# Side-chain swaps in a nanobody against a DUF2969 protein

Target, a DUF2969 domain-containing protein from Secundilactobacillus: MSKKKQPVEVAIDEITLNGADALQVSIKDQVVGTIQTTEKGFEAQVGDDRPVKVKSQDEGVEYLIQAYNLHH

Starting nanobody: QVQLVESGGGLVQAGGSLRLSCAASGNILGMLAGGWYRQTPGSQRELVATINIAFINSAGNTNYVDSVKGRFTISGDNAKNTVYLQMSSLKPEDTAVYYCNLDVLGRGSYKQYDYWGQGTQVTVSS

The predicted pose of the binder on its target:
């Protein structure tokens, strides 16, 4: 059979949140959360949960994807 | 630039086992999906197994061609940027060149890219 792999759609968009740069992560067209630049680094936030401090945007993206995997 | 390195192929007797590995190197954040395909001379490359890595590293997010169900297991290890194919109860008809295919997320760019390995020969003797 010549069926093809069906990859999961992950989208990462630059946005402005509370006057600061942020990334918005969506999986299957549903927003998972954001990574916001802060004075002391970055914060990753799943939905409306309490934000988690991260050292980089990369770490934030990894955190959001892993959080999605744990709850879906 | 990303490169995929396949390993674990070779010659094995029918009923035996092999474990194929496909490691991504380069500037990636991680893997989103992986797959193993196989091809014999004169035929089209066919899908063997797929896994959605970004969502769940479990059998629940896997798919297999019917001829390998119960004998092959695909898995992923995002910490090592590696996808595996555990092949058990091998049959002569499993003889083929096996190719890995990975969808990866680029570091910094956060774009999704698709890459293929060079292939590794699996030969199952009777």
């Amino acid at each position: 059979m010549s069926k093809k792999k069906q990859p999961v759609e992950v989208a990462i968009d630059e946005i402005t949140l509370n006057g600061a740069d942020a990334l918005q992560v969506s999986i299957k067209d549903q927003v998972v959360g954001t990574i916001q630049t802060t004075e002391k680094g970055f914060e990753a936030q799943v939905g409306d949960d309490r934000p988690v401090k991260v050292k980089s945007q990369d770490e934030g993206v990894e955190y959001l994807i892993q959080a999605y995997n744990l709850h879906h | 630039q990303v490169q995929l390195v396949e390993s674990g192929g070779g010659l094995v007797q029918a009923g035996g086992s092999l474990r194929l590995s496909c490691a991504a190197s380069g500037n990636i954040l991680g893997m989103l999906a992986g797959g193993w395909y196989r091809q014999t001379p004169g035929s089209q490359r066919e899908l063997v197994a797929t896994i959605n890595i970004a969502f769940i590293n479990s059998a629940g997010n896997t798919n297999y061609v019917d001829s390998v169900k119960g004998r092959f297991t695909i898995s992923g290890d995002n910490a090592k940027n590696t996808v595996y194919l555990q092949m058990s109860s091998l049959k002569p008809e499993d003889t083929a060149v096996y190719y890995c295919n990975l969808d990866v997320l680029g570091r910094g760019s956060y774009k999704q890219y698709d890459y293929w390995g060079q292939g590794t020969q699996v030969t199952v003797s009777s």

The site spans the target's N-terminal loop (K3 to V8), strand residues including V10, I12, L23 and I27, and a helical face from Q57 to N69. Numbering is sequential along each chain, not by an antibody scheme. All complexes are modeled, and all binding outcomes are predictions drawn from them. Each variant is compared with the working design, the best so far.

## CDR2 and its neighbors

The combination G34D, G35R, T50Q and F55H brings a large predicted loss. Binder G34, G35 and T50 originally lie near target K5, while F55 rests against target V8, I27 and Y68. The variant has no reliable docking. Crowding near the lysine or a more polar ring could be responsible, but the swaps cannot be separated.

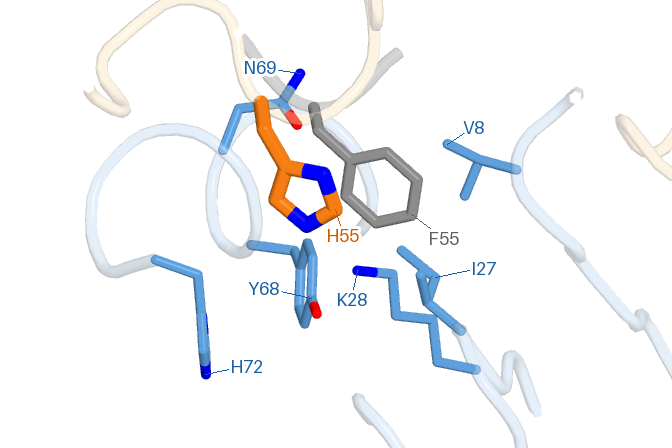
F55H, overlaid on the earlier pose, near target V8, I27 and Y68, with the old side chain gray, the new one orange and target residues blue. Throughout, dashed lines are the polar contacts of just the one model drawn; the text goes by what most predictions agree on, which may be fewer bonds.

F55M alone is predicted to bind more weakly, and its placement is uncertain. Methionine is hydrophobic but flexible, so the target patch of V8, I27 and Y68 may prefer phenylalanine's flat, rigid ring.

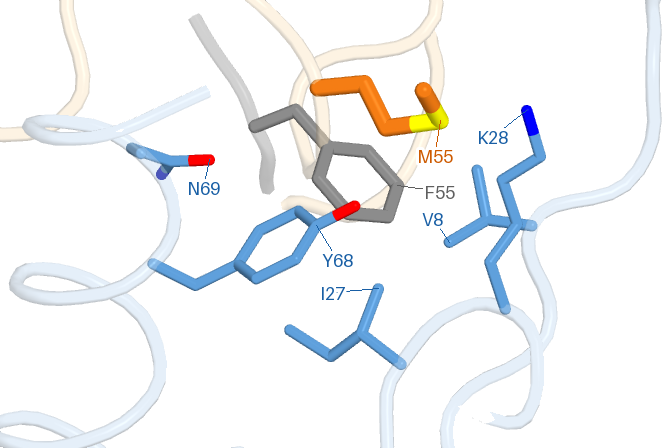
F55M near target V8, I27 and Y68.

## CDR3 across the loop and helix

Together, A33P, N52Q, D103G and Y110F come out far behind in the prediction. The original residues reach both ends of the site: A33, N52 and D103 meet the target's N-terminal loop, and Y110 hydrogen-bonds to target D58. Without a dependable model of the complex, no single swap can be blamed.

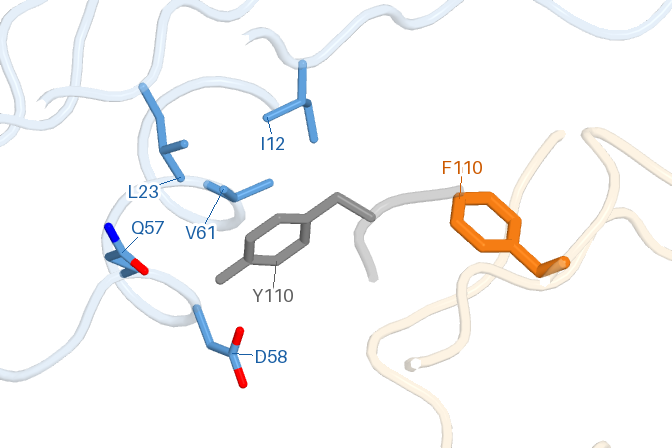
Y110F, overlaid on the earlier pose, near target I12, L23, D58 and V61.

I53M, D103I, Y110F and D114Y leave predicted binding about level and are not retained. Binder positions 103 and 114 lose their salt bridges to target K5, though I103 still touches target P7. F110 gives up the hydrogen bonds to target D58 but stays against I12, L23 and V61. Position 53 has no stable contact either way. These polar links appear dispensable, at least in this combination.

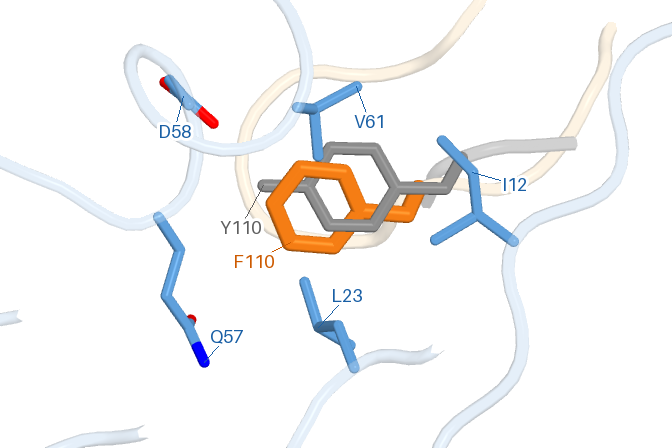
Y110F beside target I12, L23, Q57, D58 and V61.

D103S is computed to be unfavorable and yields no trustworthy pose. Losing the salt bridge to target K5 is an incomplete explanation, since the isoleucine variant loses it too. Serine may be too small to cover target P7, or that variant's other swaps may compensate.

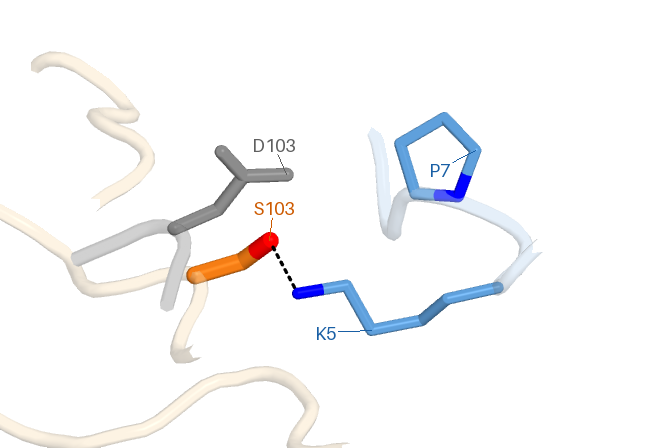
D103S near target K5 and P7.

Y113A is predicted to improve binding and enters the working design. Neither side chain holds a contact with the target. Elsewhere, binder N52 and A54 gain contacts with target Q6 and V8, and the G108 backbone hydrogen-bonds to target D58. Removing the ring may let the loops settle differently.

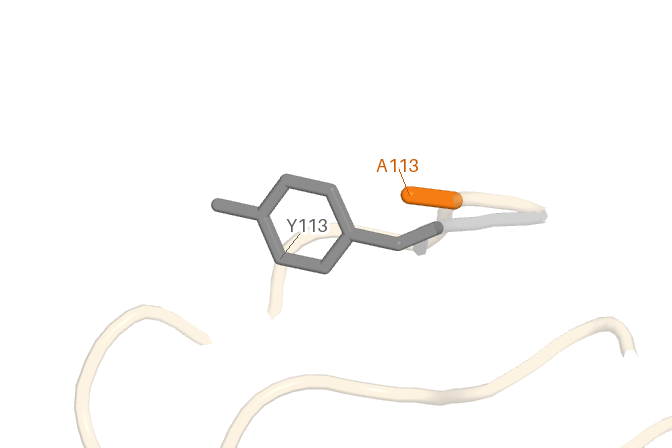
Y113A, with no target residue close enough to draw.

L105I comes out behind in the prediction. Leucine grazes target V10, V61 and I65, whereas isoleucine grazes V10 and I12. Binder A33 and N52 also lose contacts with the target loop, suggesting that the changed branching shifts the fit.

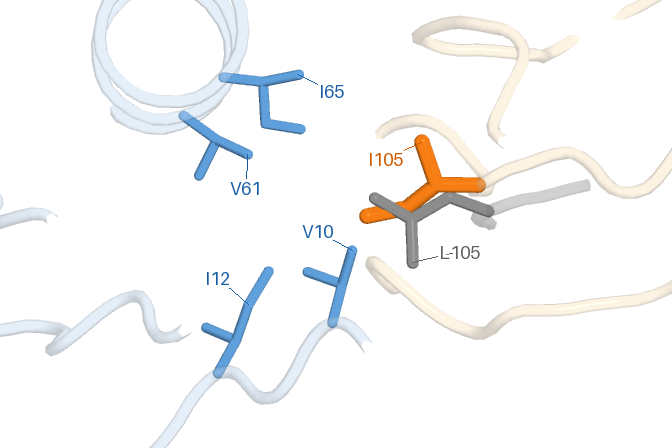
L105I among target V10, I12, V61 and I65.

With N101Y, the predicted loss is large. Tyrosine still lies against target K5 but lacks asparagine's hydrogen bond to it, and binder A33, N52 and A54 lose loop contacts. A bulky ring probably fits poorly here.

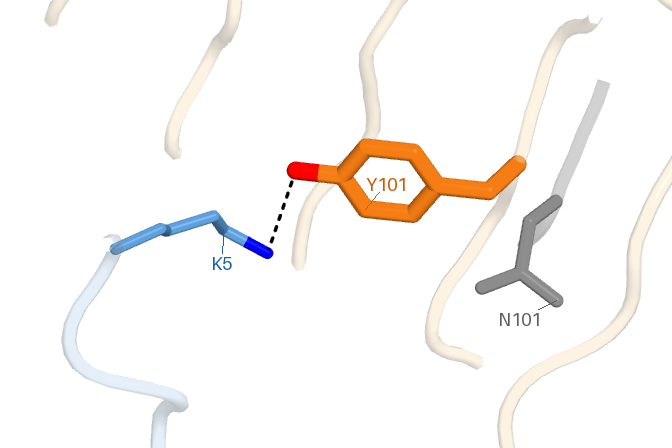
N101Y beside target K5.

## CDR1 and the helical face

L29R is predicted to impair binding severely. Leucine sits against target D58, V61 and E62, and the arginine variant cannot be placed with confidence. Despite the two acids, this spot seems to favor a nonpolar side chain that covers the valine.

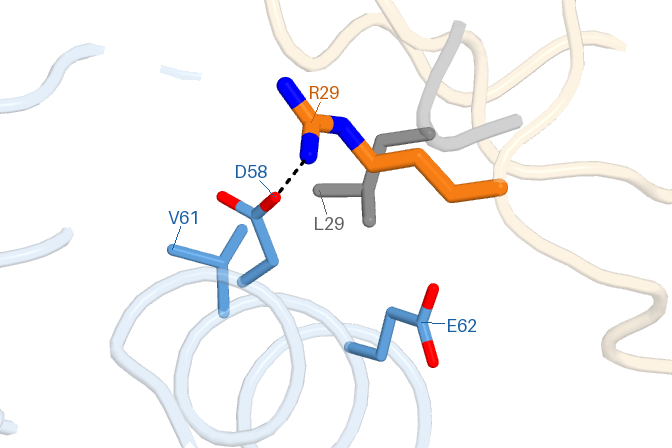
L29R near target D58, V61 and E62.

L29V, L32V, T50R and R107K are jointly computed to be strongly unfavorable, with no reliable docking. The valines shorten side chains that meet the target's helix and V10, R50 puts positive charge near target K5, and K107 replaces a salt-bridge partner of target D58. Any of these could contribute.

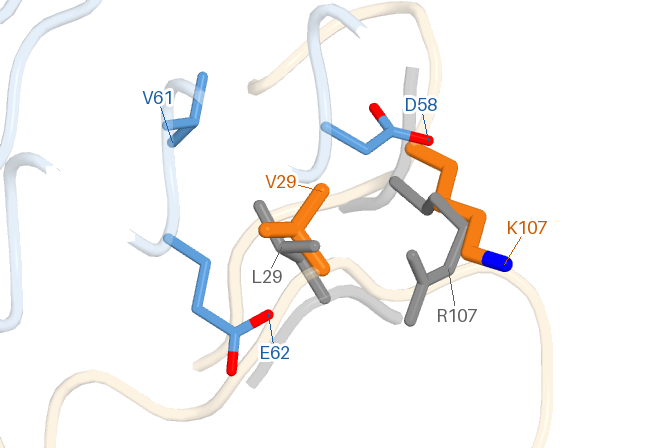
L29V and R107K near target D58, V61 and E62.

G30I gives a predicted gain and is carried forward. Glycine has no lasting contact, while isoleucine lightly touches target I65. Binder F55 gains contacts with target V8 and V10, and Y37 hydrogen-bonds to the target K5 backbone, although N52 and A54 lose loop contacts. Added hydrophobic surface beside the helix plausibly helps.

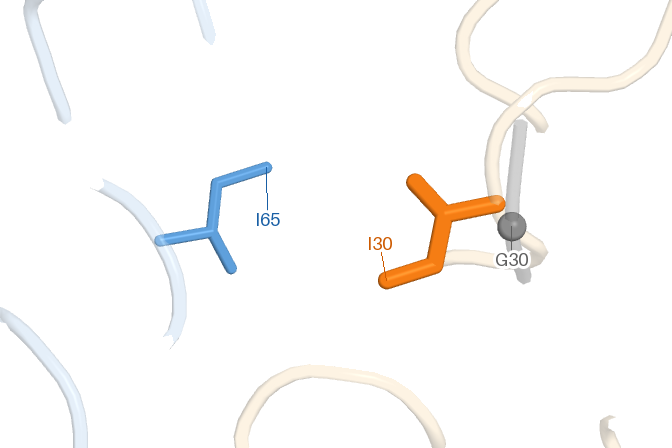
G30I beside target I65.

## The edges of CDR2 and CDR3

I56A makes no appreciable difference to the prediction and is set aside. Neither residue engages the target steadily, and the contacts gained elsewhere, binder F55 with target N69 and binder D103 with target K5, bring no net benefit.

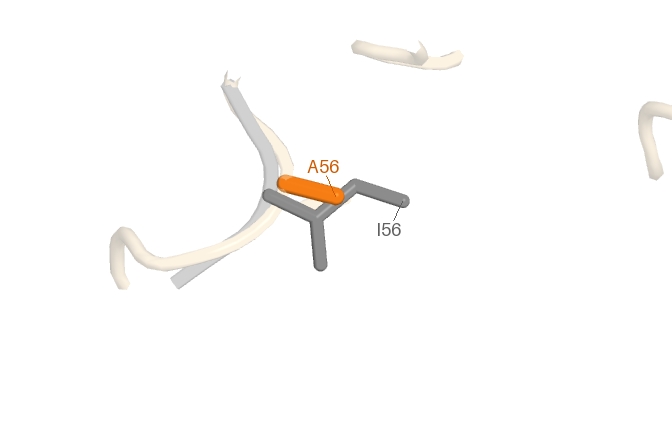
I56A, with no target residue close enough to draw.

The R107P variant is predicted to bind more weakly. Arginine forms a salt bridge with target D58, which proline only brushes. Losing that charge pair is a likely cause, though proline also constrains the backbone and other contacts shift.

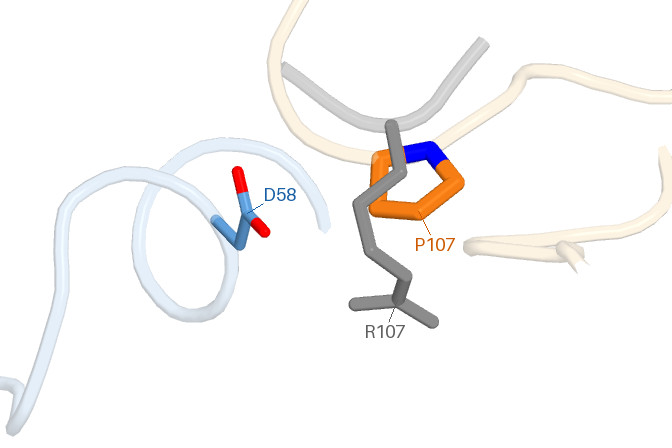
R107P beside target D58.

Q112R results in a predicted loss. Glutamine hydrogen-bonds to the backbone of target V8 and V10 and lies against E9. Arginine keeps only the bond to V8, and binder A33, D103 and L105 lose packing nearby. The longer side chain may sit poorly along this strand edge.

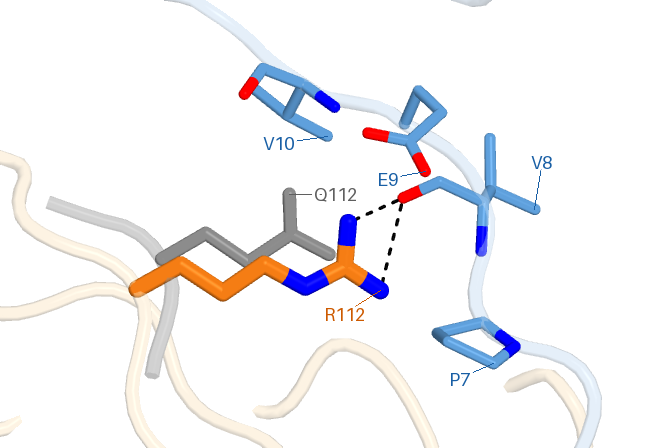
Q112R along target P7, V8, E9 and V10.

N52D is computed to be favorable and joins the working design. Asparagine has no steady partner at this stage, whereas the similarly sized aspartate forms a salt bridge with target K5. The charge apparently suits this lysine-rich loop, even though binder N101 loses its hydrogen bond to K5 and A33 loses its loop contacts.

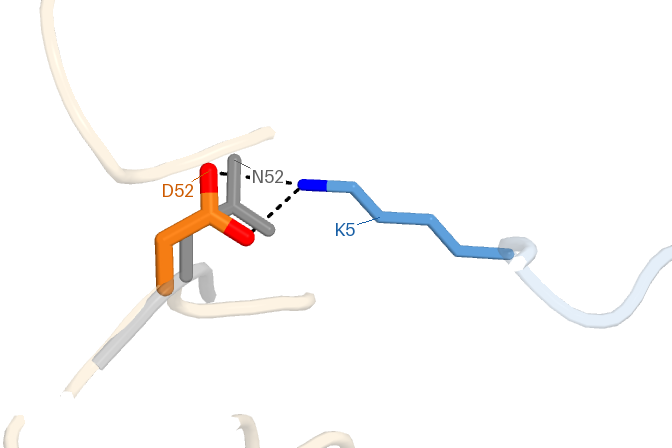
N52D beside target K5.

N57G, L105I, G106L and Q112V together come out ahead in the prediction, and all are kept. V112 trades backbone hydrogen bonds for nonpolar contact with target V10, and I105 touches target I12 but no longer V10. G57 drops a faint contact with target H72, position 106 remains without a steady partner, and binder D103 gains a salt bridge to target K4. No swap can take individual credit. L105I, unfavorable alone earlier, is either offset or better accommodated here.

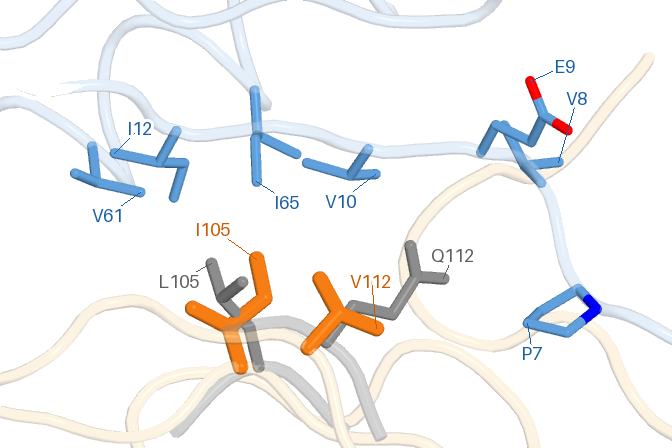
L105I and Q112V near target V8, V10, I12 and I65.

A54I is predicted to impair binding sharply. Alanine's backbone hydrogen bond to target N69 gives way to an isoleucine contact with target I65, while binder F55 loses contact with target V10 and I65. The added bulk probably displaces this part of CDR2.

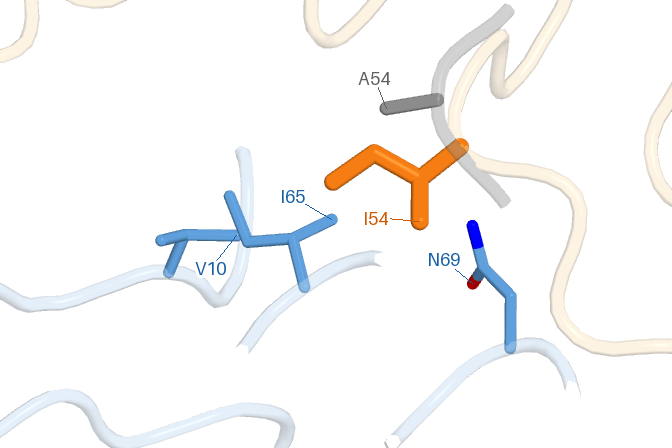
A54I near target V10, I65 and N69.

## The overall complex

The best design carries G30I, N52D, N57G, L105I, G106L, Q112V and Y113A. It is predicted to bind far more tightly than the start, with a confidently modeled interface.

Final nanobody: QVQLVESGGGLVQAGGSLRLSCAASGNILIMLAGGWYRQTPGSQRELVATIDIAFIGSAGNTNYVDSVKGRFTISGDNAKNTVYLQMSSLKPEDTAVYYCNLDVILRGSYKVADYWGQGTQVTVSS

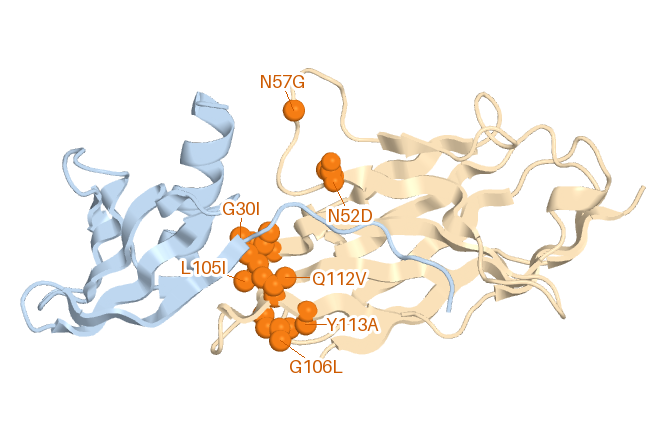
The final complex, with the target pale blue, the binder pale orange and side chains that differ from the start as orange spheres.

## What the target favors

The predictions favor nonpolar coverage of the target's helix and strands. Binder L29 covers target V61, I30 meets target I65, and aromatic F55 spans target V8, V10, I27, I65 and Y68. A ring at binder 110 lies against target I12, L23 and V61, though its hydroxyl may be optional. Binder L32, I105 and V112 add strand contacts whose separate value is unresolved.

Charged target residues appear to favor complementary partners: binder R107 for target D58, and compact polar or acidic residues for the lysine-rich loop. In the final model, binder N101, D103 and D114 gather at target K4. Aspartate at binder 52 is favored, although its salt bridge to target K5 is not among the final contacts.

The predictions also favor alanine at binder 54, which retains the backbone bond to target N69, and at 113. They argue against arginine at 29 or 112, isoleucine at 54, methionine at 55, tyrosine at 101, serine at 103 and proline at 107.